# Interface mutations in a nanobody designed against PhnH

The nanobody covers a largely helical surface of PhnH, a phosphonate C-P lyase system protein from an unclassified Adlercreutzia. Charged side chains occupy one part of this surface, while leucines and alanines from a helix and a neighboring strand form a nonpolar patch.

Target sequence: MTEEPSRASLREEALHRHQRNFRRVLDACAYPGTVVRLEVDARPQAHGAAPAALGEALFEAVSLLVDQATTFCVVDAAHAEATSFIAGETHARPCGAPDADFLVVTSRACSSVARRAVLGARAGDLLAPERGASVIVGCEYVRSFGQSLVRRSSPAGARSSKPPADLCRVEVRGPGVDGANRFVVDRVDWALARAERADEFPCGIDVLLVDRDGFAVMVPRTSALALADGKAA

Starting nanobody sequence: EVQLVESGGGLVQPGGSLRLSCVGSGRIDSIYSTGWYRQAPGQEPEFLARIYDDGGTRYADSVKGRFTISRDLAKSTVYLQMDYLKPEDTAVYYCNALLIIGLEHAWGQGTQVTVSS

The two are predicted to dock like this:
Amino acid sequence: MTEEPSRASLREEALHRHQRNFRRVLDACAYPGTVVRLEVDARPQAHGAAPAALGEALFEAVSLLVDQATTFCVVDAAHAEATSFIAGETHARPCGAPDADFLVVTSRACSSVARRAVLGARAGDLLAPERGASVIVGCEYVRSFGQSLVRRSSPAGARSSKPPADLCRVEVRGPGVDGANRFVVDRVDWALARAERADEFPCGIDVLLVDRDGFAVMVPRTSALALADGKAA
Amino acid sequence: EVQLVESGGGLVQPGGSLRLSCVGSGRIDSIYSTGWYRQAPGQEPEFLARIYDDGGTRYADSVKGRFTISRDLAKSTVYLQMDYLKPEDTAVYYCNALLIIGLEHAWGQGTQVTVSS
């Protein structure tokens, strides 16, 4: 019995992990475009493991931001299981994308579905710019630009996801950035939709990117973005 | 560097139709989407329609059912078919392309559409 932690001890460890992860998200907000790593280890949950479409890393990010006081919309063609899981774990209310406080874009969401949802996300206004939606995007791969992709290898049991062949480089400028911060990511549909929104909505949207291993980047609405090919030039 | 040139504007009676063209040149392979906007004097630009690299389209509610965006990839041209025109459609119409690299917009010079009762 002394070999395994009690349920109370596991819940206490999960609470501390949650608090550490929240501080990491705050750091990412203060330093836009800087990659942080969320702890995504197994934890007790009332409804079991996160559905595969959602995944543990994306759910960890959702659980840090979404609670009973907020609304959310899962952006995925087959969203029902993920929606029920988030609602059960957070007690947040699911709703349609135009009304949601948070959009949760799964890594499976295709570009056209993600684009349409982000374009239709609730906008803030001059009196209440904070009422604009926040978007949490599930990615396959997020890393700081310039890190050796080969040097990221780990023992097989602890290995991170292999980098996709088609990475895009994102450059972030603006408040909280000295010069530019750079990262690579496997999808940019969120960035393209955000750039398109700027023609129609003066108040932007905040975007949190999270990959399968818990690597995360915050792109606040005040950040200026540029895209480039992720290959070395 | 993408250049966009609009054409097809002019004077039309209410209920009439016009077809605008937007011809792209330069690095058009970097275009993610092309759209149409309009601006009446003293007003902010208004989104009308957009067509994406996958062929998908999006329309503003104000013109849905009356305007149709389309493209001819061989001619590097995006069209806006405008039907059942009303005096409130009078504006300068602009073509806009969103480029993947740099997340930059390219704008055309605009073409005047006047709907006169």
């Amino acid at each position: 019995m002394t070999e395994e932690p009690s349920r109370a001890s596991l819940r206490e460890e999960a609470l501390h992990r949650h608090q550490r992860n929240f501080r990491r998200v705050l750091d990412a907000c203060a330093y836009p475009g800087t990659v942080v790593r969320l702890e995504v280890d197994a934890r007790p949950q009332a409804h079991g493991a996160a559905p595969a479409a959602l995944g543990e890393a994306l759910f960890e990010a959702v659980s840090l931001l979404v609670d009973q006081a907020t609304t959310f919309c899962v952006v995925d063609a087959a969203h029902a299981e993920a929606t029920s899981f988030i609602a059960g774990e957070t007690h947040a209310r699911p709703c349609g994308a135009p009304d949601a406080d948070f959009l949760v874009v799964t890594s499976r969401a295709c570009s056209s579905v993600a684009r349409r949802a982000v374009l239709g996300a609730r906008a803030g206004d001059l009196l209440a710019p904070e009422r604009g939606a926040s978007v949490i995007v599930g990615c396959e791969y997020v890393r700081s630009f310039g890190q050796s992709l080969v040097r990221r290898s780990s023992p097989a049991g602890a290995r991170s996801s292999k980098p996709p062949a088609d990475l895009c480089r994102v450059e972030v400028r603006g408040p909280g950035v000295d010069g530019a911060n750079r990262f690579v990511v496997d999808r940019v549909d969120w960035a393209l939709a955000r750039a398109e929104r700027a023609d129609e909505f003066p108040c932007g949207i905040d975007v949190l990117l999270v990959d399968r291993d818990g690597f995360a980047v915050m792109v606040p609405r005040t950040s200026a973005l540029a895209l480039a090919d992720g290959k070395a030039a | 560097e993408v250049q966009l040139v609009e054409s097809g504007g002019g004077l039309v009676q209410p209920g009439g139709s016009l077809r605008l063209s937007c011809v792209g040149s330069g690095r058009i392979d970097s275009i993610y989407s092309t759209g149409w906007y309009r601006q009446a004097p003293g007003q902010e630009p208004e989104f009308l329609a957009r067509i994406y690299d996958d062929g998908g389209t999006r329309y503003a509610d104000s013109v849905k059912g009356r305007f149709t965006i389309s493209r001819d990839l061989a001619k590097s041209t995006v069209y806006l078919q405008m039907d059942y025109l009303k005096p409130e459609d009078t504006a300068v119409y602009y073509c806009n392309a969103l480029l993947i690299i740099g997340l930059e917009h390219a704008w055309g010079q605009g073409t005047q559409v006047t709907v006169s009762s």

All structures, and all effects of mutations on binding, are computed rather than measured. Residues are numbered sequentially along each chain, not by an antibody scheme. Each design is made from and compared with the baseline, the best design up to that point.

## CDR2 and the helical face

The Y52F+D54E design is predicted to destabilize the complex greatly relative to the starting nanobody. In the baseline CDR2, Tyr52 lies against target Arg115 and Glu196 and hydrogen-bonds to the latter, while Asp54 forms a salt bridge with target Arg115. Phenylalanine lacks the hydrogen-bonding hydroxyl, and glutamate holds its charge one methylene farther out. Either could upset this polar network, but the mutant cannot be placed reliably on the target.

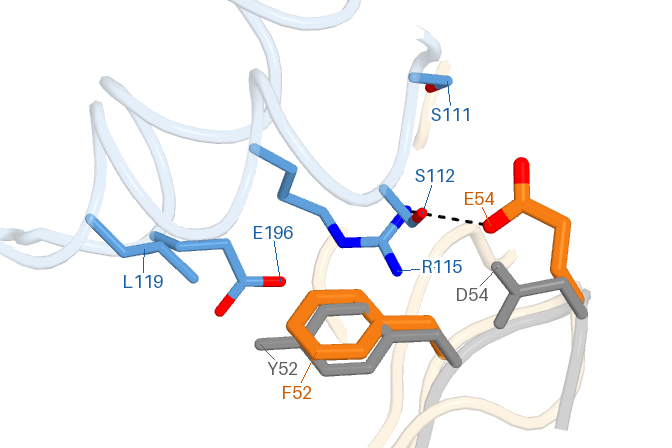
Y52F+D54E near target Arg115, Leu119 and Glu196, with old side chains in gray, new ones in orange and target residues in blue. Only one of the repeated predictions is pictured each time, with dashes for its possible hydrogen bonds; the description keeps to bonds found in a majority of the models.

A large destabilization is also predicted for T57E+L98F. Binder Thr57, in CDR2, has no persistent partner, whereas Leu98 in CDR3 rests against target Leu192, Ala195 and Glu196. A rigid phenyl ring may be too bulky for that space, although the mutant's contacts are uncertain and the added charge could contribute.

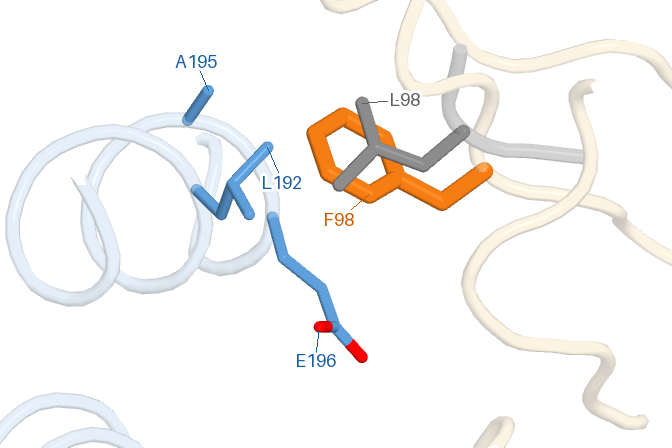
L98F beside target Leu192, Ala195 and Glu196.

R50K+Y52Q, both in CDR2, is predicted to destabilize the complex severely. Binder Arg50 forms salt bridges with target Glu196 and Asp199 in the baseline. Lysine keeps the charge but lacks the broad guanidinium group suited to bridging carboxylates, and glutamine removes the ring that lies against target Arg115 and Glu196. No dependable binding mode emerges, suggesting that charge and polarity alone may not suffice here.

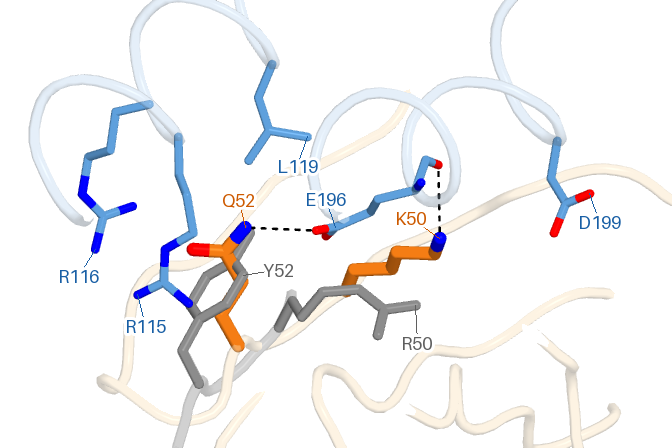
R50K+Y52Q with target Arg115, Glu196 and Asp199.

## The arginine pair and the neighboring strand

The G56E+L103I design is predicted to stabilize the complex, and it becomes the baseline. Binder Gly56 in CDR2 makes no lasting contact, but Glu56 forms salt bridges with target Arg115 and Arg116, adjacent positive residues on one helix. In CDR3, Ile103 retains the leucine's contacts with target Leu192, Leu225 and Leu227 and exchanges Ala195 for Ala226. The added charge pairing is a plausible source of the gain, though neither mutation is tested alone.

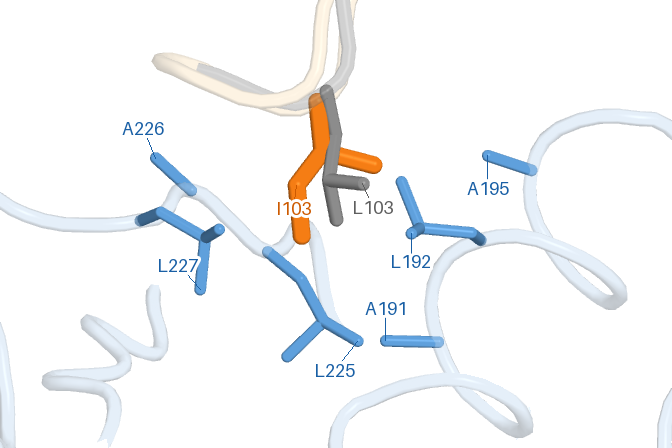
L103I among target Leu192, Ala195, Leu225, Ala226 and Leu227.

On this baseline, Y52I+L99M is expected to be strongly destabilizing. Isoleucine at binder position 52 offers neither the tyrosine's flat face toward target Arg115 nor its hydrogen bond to target Glu196. Binder Leu99, in CDR3, only grazes target Leu192, so loss of the tyrosine seems the likelier cause. The mutant has no trustworthy placement from which to judge the methionine.

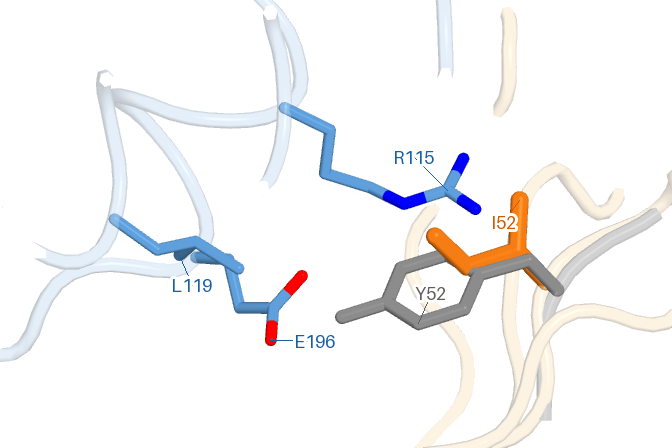
Y52I laid onto the earlier design's pose, near target Arg115, Leu119 and Glu196.

With E56Y+G102D, the prediction is a much less stable complex. Neutral tyrosine cannot replace the salt bridges from binder Glu56 to target Arg115 and Arg116. In CDR3, Gly102 lightly brushes the target strand from Leu225 to Leu227, and aspartate would bring bulk and charge to these nonpolar residues. Both are plausible penalties, but the mutant's interface remains unresolved.

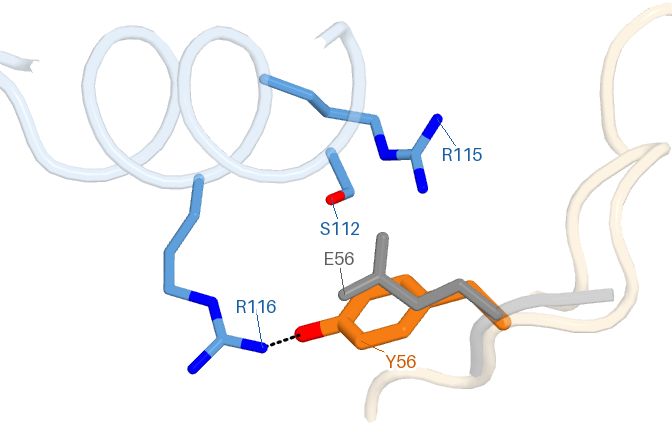
E56Y beside target Ser112, Arg115 and Arg116.

## Around target Leu119 and Glu196

Y32V+R58K is predicted to destabilize the complex substantially. Binder Tyr32 in CDR1 spans both kinds of surface, hydrogen-bonding to target Arg115 and touching target Leu192. In CDR2, Arg58 lies against target Leu119 and pairs with target Glu196. Valine is short and has no hydroxyl, while lysine changes the geometry of the charged group. Either might loosen the interface, for which no reliable arrangement is found.

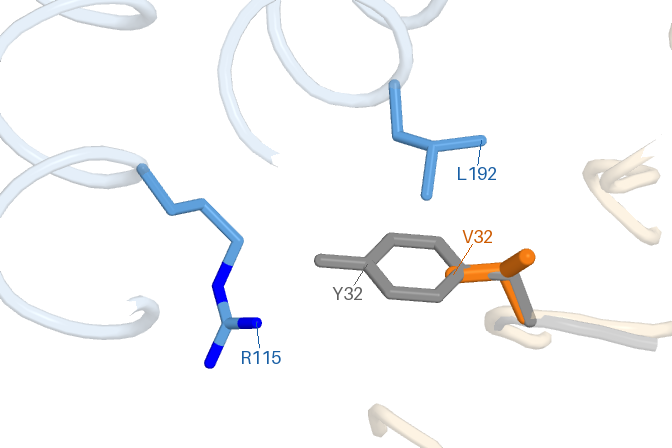
Y32V superimposed on the earlier design's pose, with target Arg115 and Leu192.

The CDR2 pair R50S+R58W likewise brings a large predicted destabilization. Both binder arginines form salt bridges with target Glu196 in the baseline, and neither replacement is charged. Tryptophan could in principle cover target Leu119, but the mutant settles into no clear position. The target glutamate probably needs a positive partner when the binder covers it.

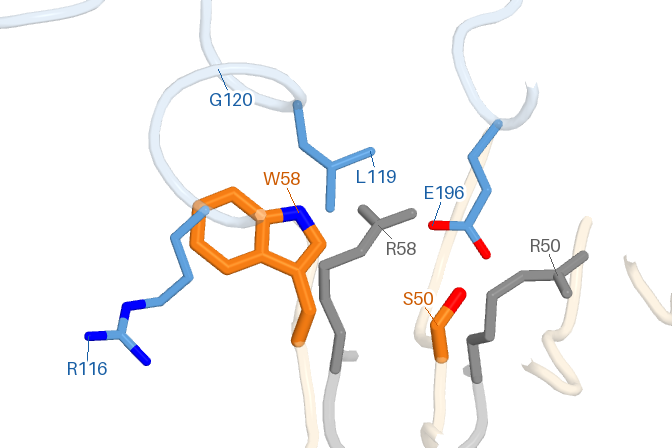
R50S+R58W near target Arg116, Leu119 and Glu196.

## CDR3 and the nonpolar patch

Together, I103L+H105F in CDR3 are predicted to stabilize the complex, and both are carried forward alongside Glu56. Binder position 103 returns to its original leucine, which keeps the contacts with target Leu192, Leu225, Ala226 and Leu227 and also reaches Ala191. Binder His105 hydrogen-bonds to the backbone of target Ala195, whereas Phe105 rests against that residue. Fuller nonpolar coverage may outweigh the lost hydrogen bond, although the two contributions cannot be separated.

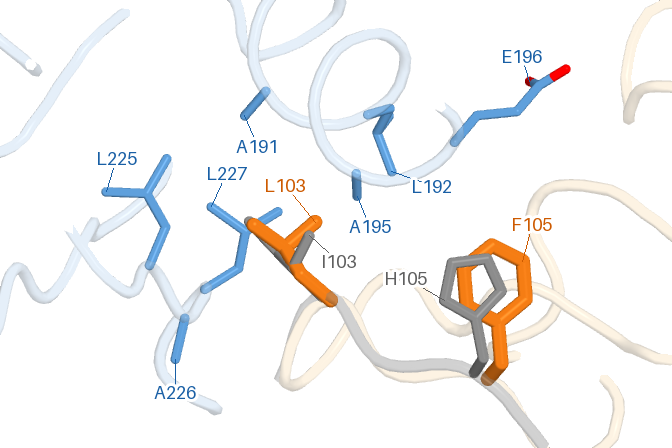
I103L+H105F with target Ala191, Leu192, Ala195 and Leu225 through Leu227.

Y52T+I101T is predicted to destabilize the complex sharply relative to the new baseline. Threonine at binder position 52 has a hydroxyl, but it is probably too short to reproduce the tyrosine's contacts with target Arg115 and Glu196. In CDR3, Ile101 leans on target Asp229, and threonine would offer less surface there. The mutant's contacts cannot be assigned with confidence.

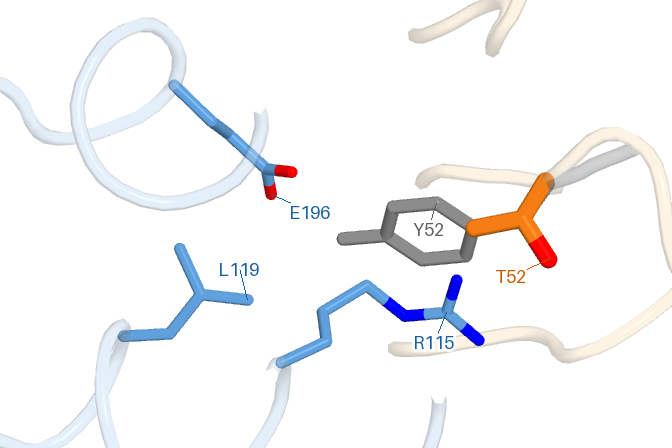
Y52T laid onto the earlier design's pose, beside target Arg115, Leu119 and Glu196.

## The surroundings of target Arg115

For E56R+L98F, a large destabilization is again predicted. Reversing the charge at binder position 56 would replace attraction to target Arg115 and Arg116 with repulsion. Phenylalanine at binder position 98 may also crowd target Leu192 and Ala195, which the leucine contacts. Both explanations rest on the baseline structure, since the mutant's orientation is uncertain.

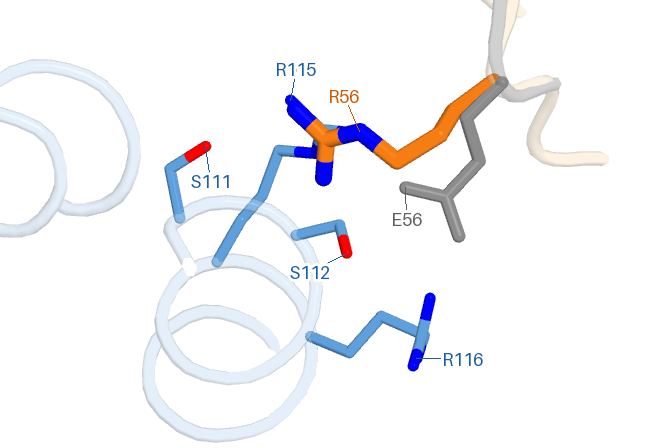
E56R superimposed on the earlier design's pose, near target Ser112, Arg115 and Arg116.

Combining E56Y+I101T is expected to destabilize the complex greatly. The binder gives up the charge that pairs with target Arg115 and Arg116, together with the isoleucine against target Asp229, and no well-defined complex results. Each mutation has now fared poorly with two different partners, which casts doubt on both without isolating either.

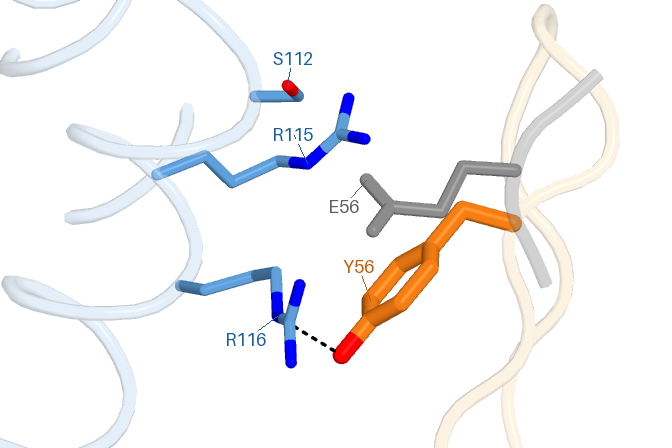
E56Y with target Ser112, Arg115 and Arg116.

D54Q+E56D, within CDR2, is predicted to be strongly destabilizing. Binder Gln54 makes no persistent contact in place of the aspartate's salt bridge to target Arg115. Binder Asp56 still pairs with target Arg115 but not Arg116, presumably because it is shorter than glutamate. Elsewhere, binder Arg50 loses its close packing against target Glu196, binder Gly102 its backbone hydrogen bond with target Leu227, and binder Leu103 its contact with target Ala191. These losses suggest that the acidic pair helps seat the whole nanobody.

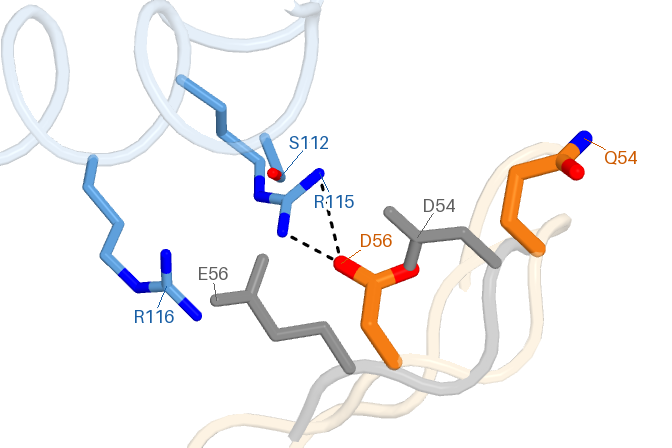
D54Q+E56D beside target Ser112, Arg115 and Arg116.

The Y32T+R58I design is predicted to destabilize the complex by a wide margin. Threonine is unlikely to span target Arg115 and Leu192 as binder Tyr32 does. Isoleucine might suit target Leu119, but it cannot replace the salt bridge from binder Arg58 to target Glu196. No reliable mutant structure is available to distinguish these effects.

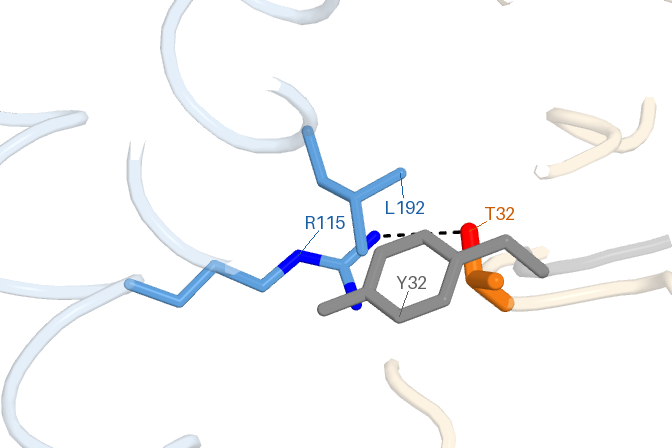
Y32T near target Arg115 and Leu192.

## The interface as a whole

The best design overall carries G56E+H105F, with the original leucine restored at position 103. It is predicted to form a far more stable complex than the starting nanobody, and its interface is modelled with confidence.

Final nanobody sequence: EVQLVESGGGLVQPGGSLRLSCVGSGRIDSIYSTGWYRQAPGQEPEFLARIYDDGETRYADSVKGRFTISRDLAKSTVYLQMDYLKPEDTAVYYCNALLIIGLEFAWGQGTQVTVSS

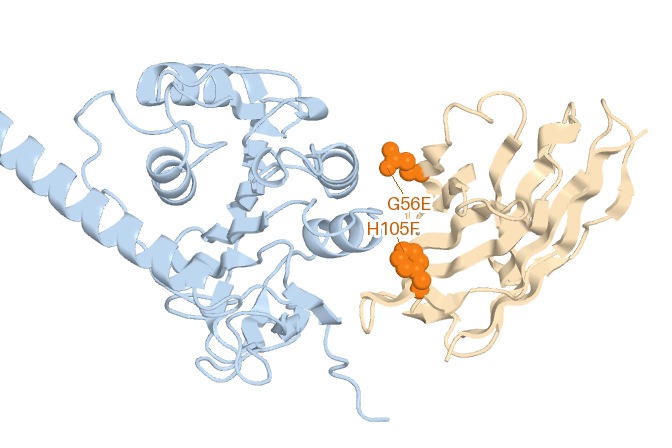
The whole final complex, with the target in pale blue, the binder in pale orange and the side chains changed by G56E+H105F as orange spheres.

On the charged part of PhnH, the predictions favor opposite charges with enough reach: binder Asp54 facing target Arg115, binder Glu56 spanning target Arg115 and Arg116, and binder Arg50 and Arg58 facing target Glu196. Tyrosines at binder positions 32 and 52 complete this network by combining packing with hydrogen bonds.

On the nonpolar patch, they favor leucines at binder positions 98 and 103 and phenylalanine at 105, which together cover target Ala191, Leu192, Ala195 and the adjacent strand. Binder Gly102 adds a backbone hydrogen bond to target Leu227, and binder Ile101 contacts target Asp229.

Because the mutations come in pairs, preferences at single positions remain inferences. With that limit, the predictions argue against neutralizing, reversing or shortening the binder's charged contacts, replacing either interface tyrosine, enlarging Leu98 to phenylalanine, or adding polar side chains at positions 101 and 102.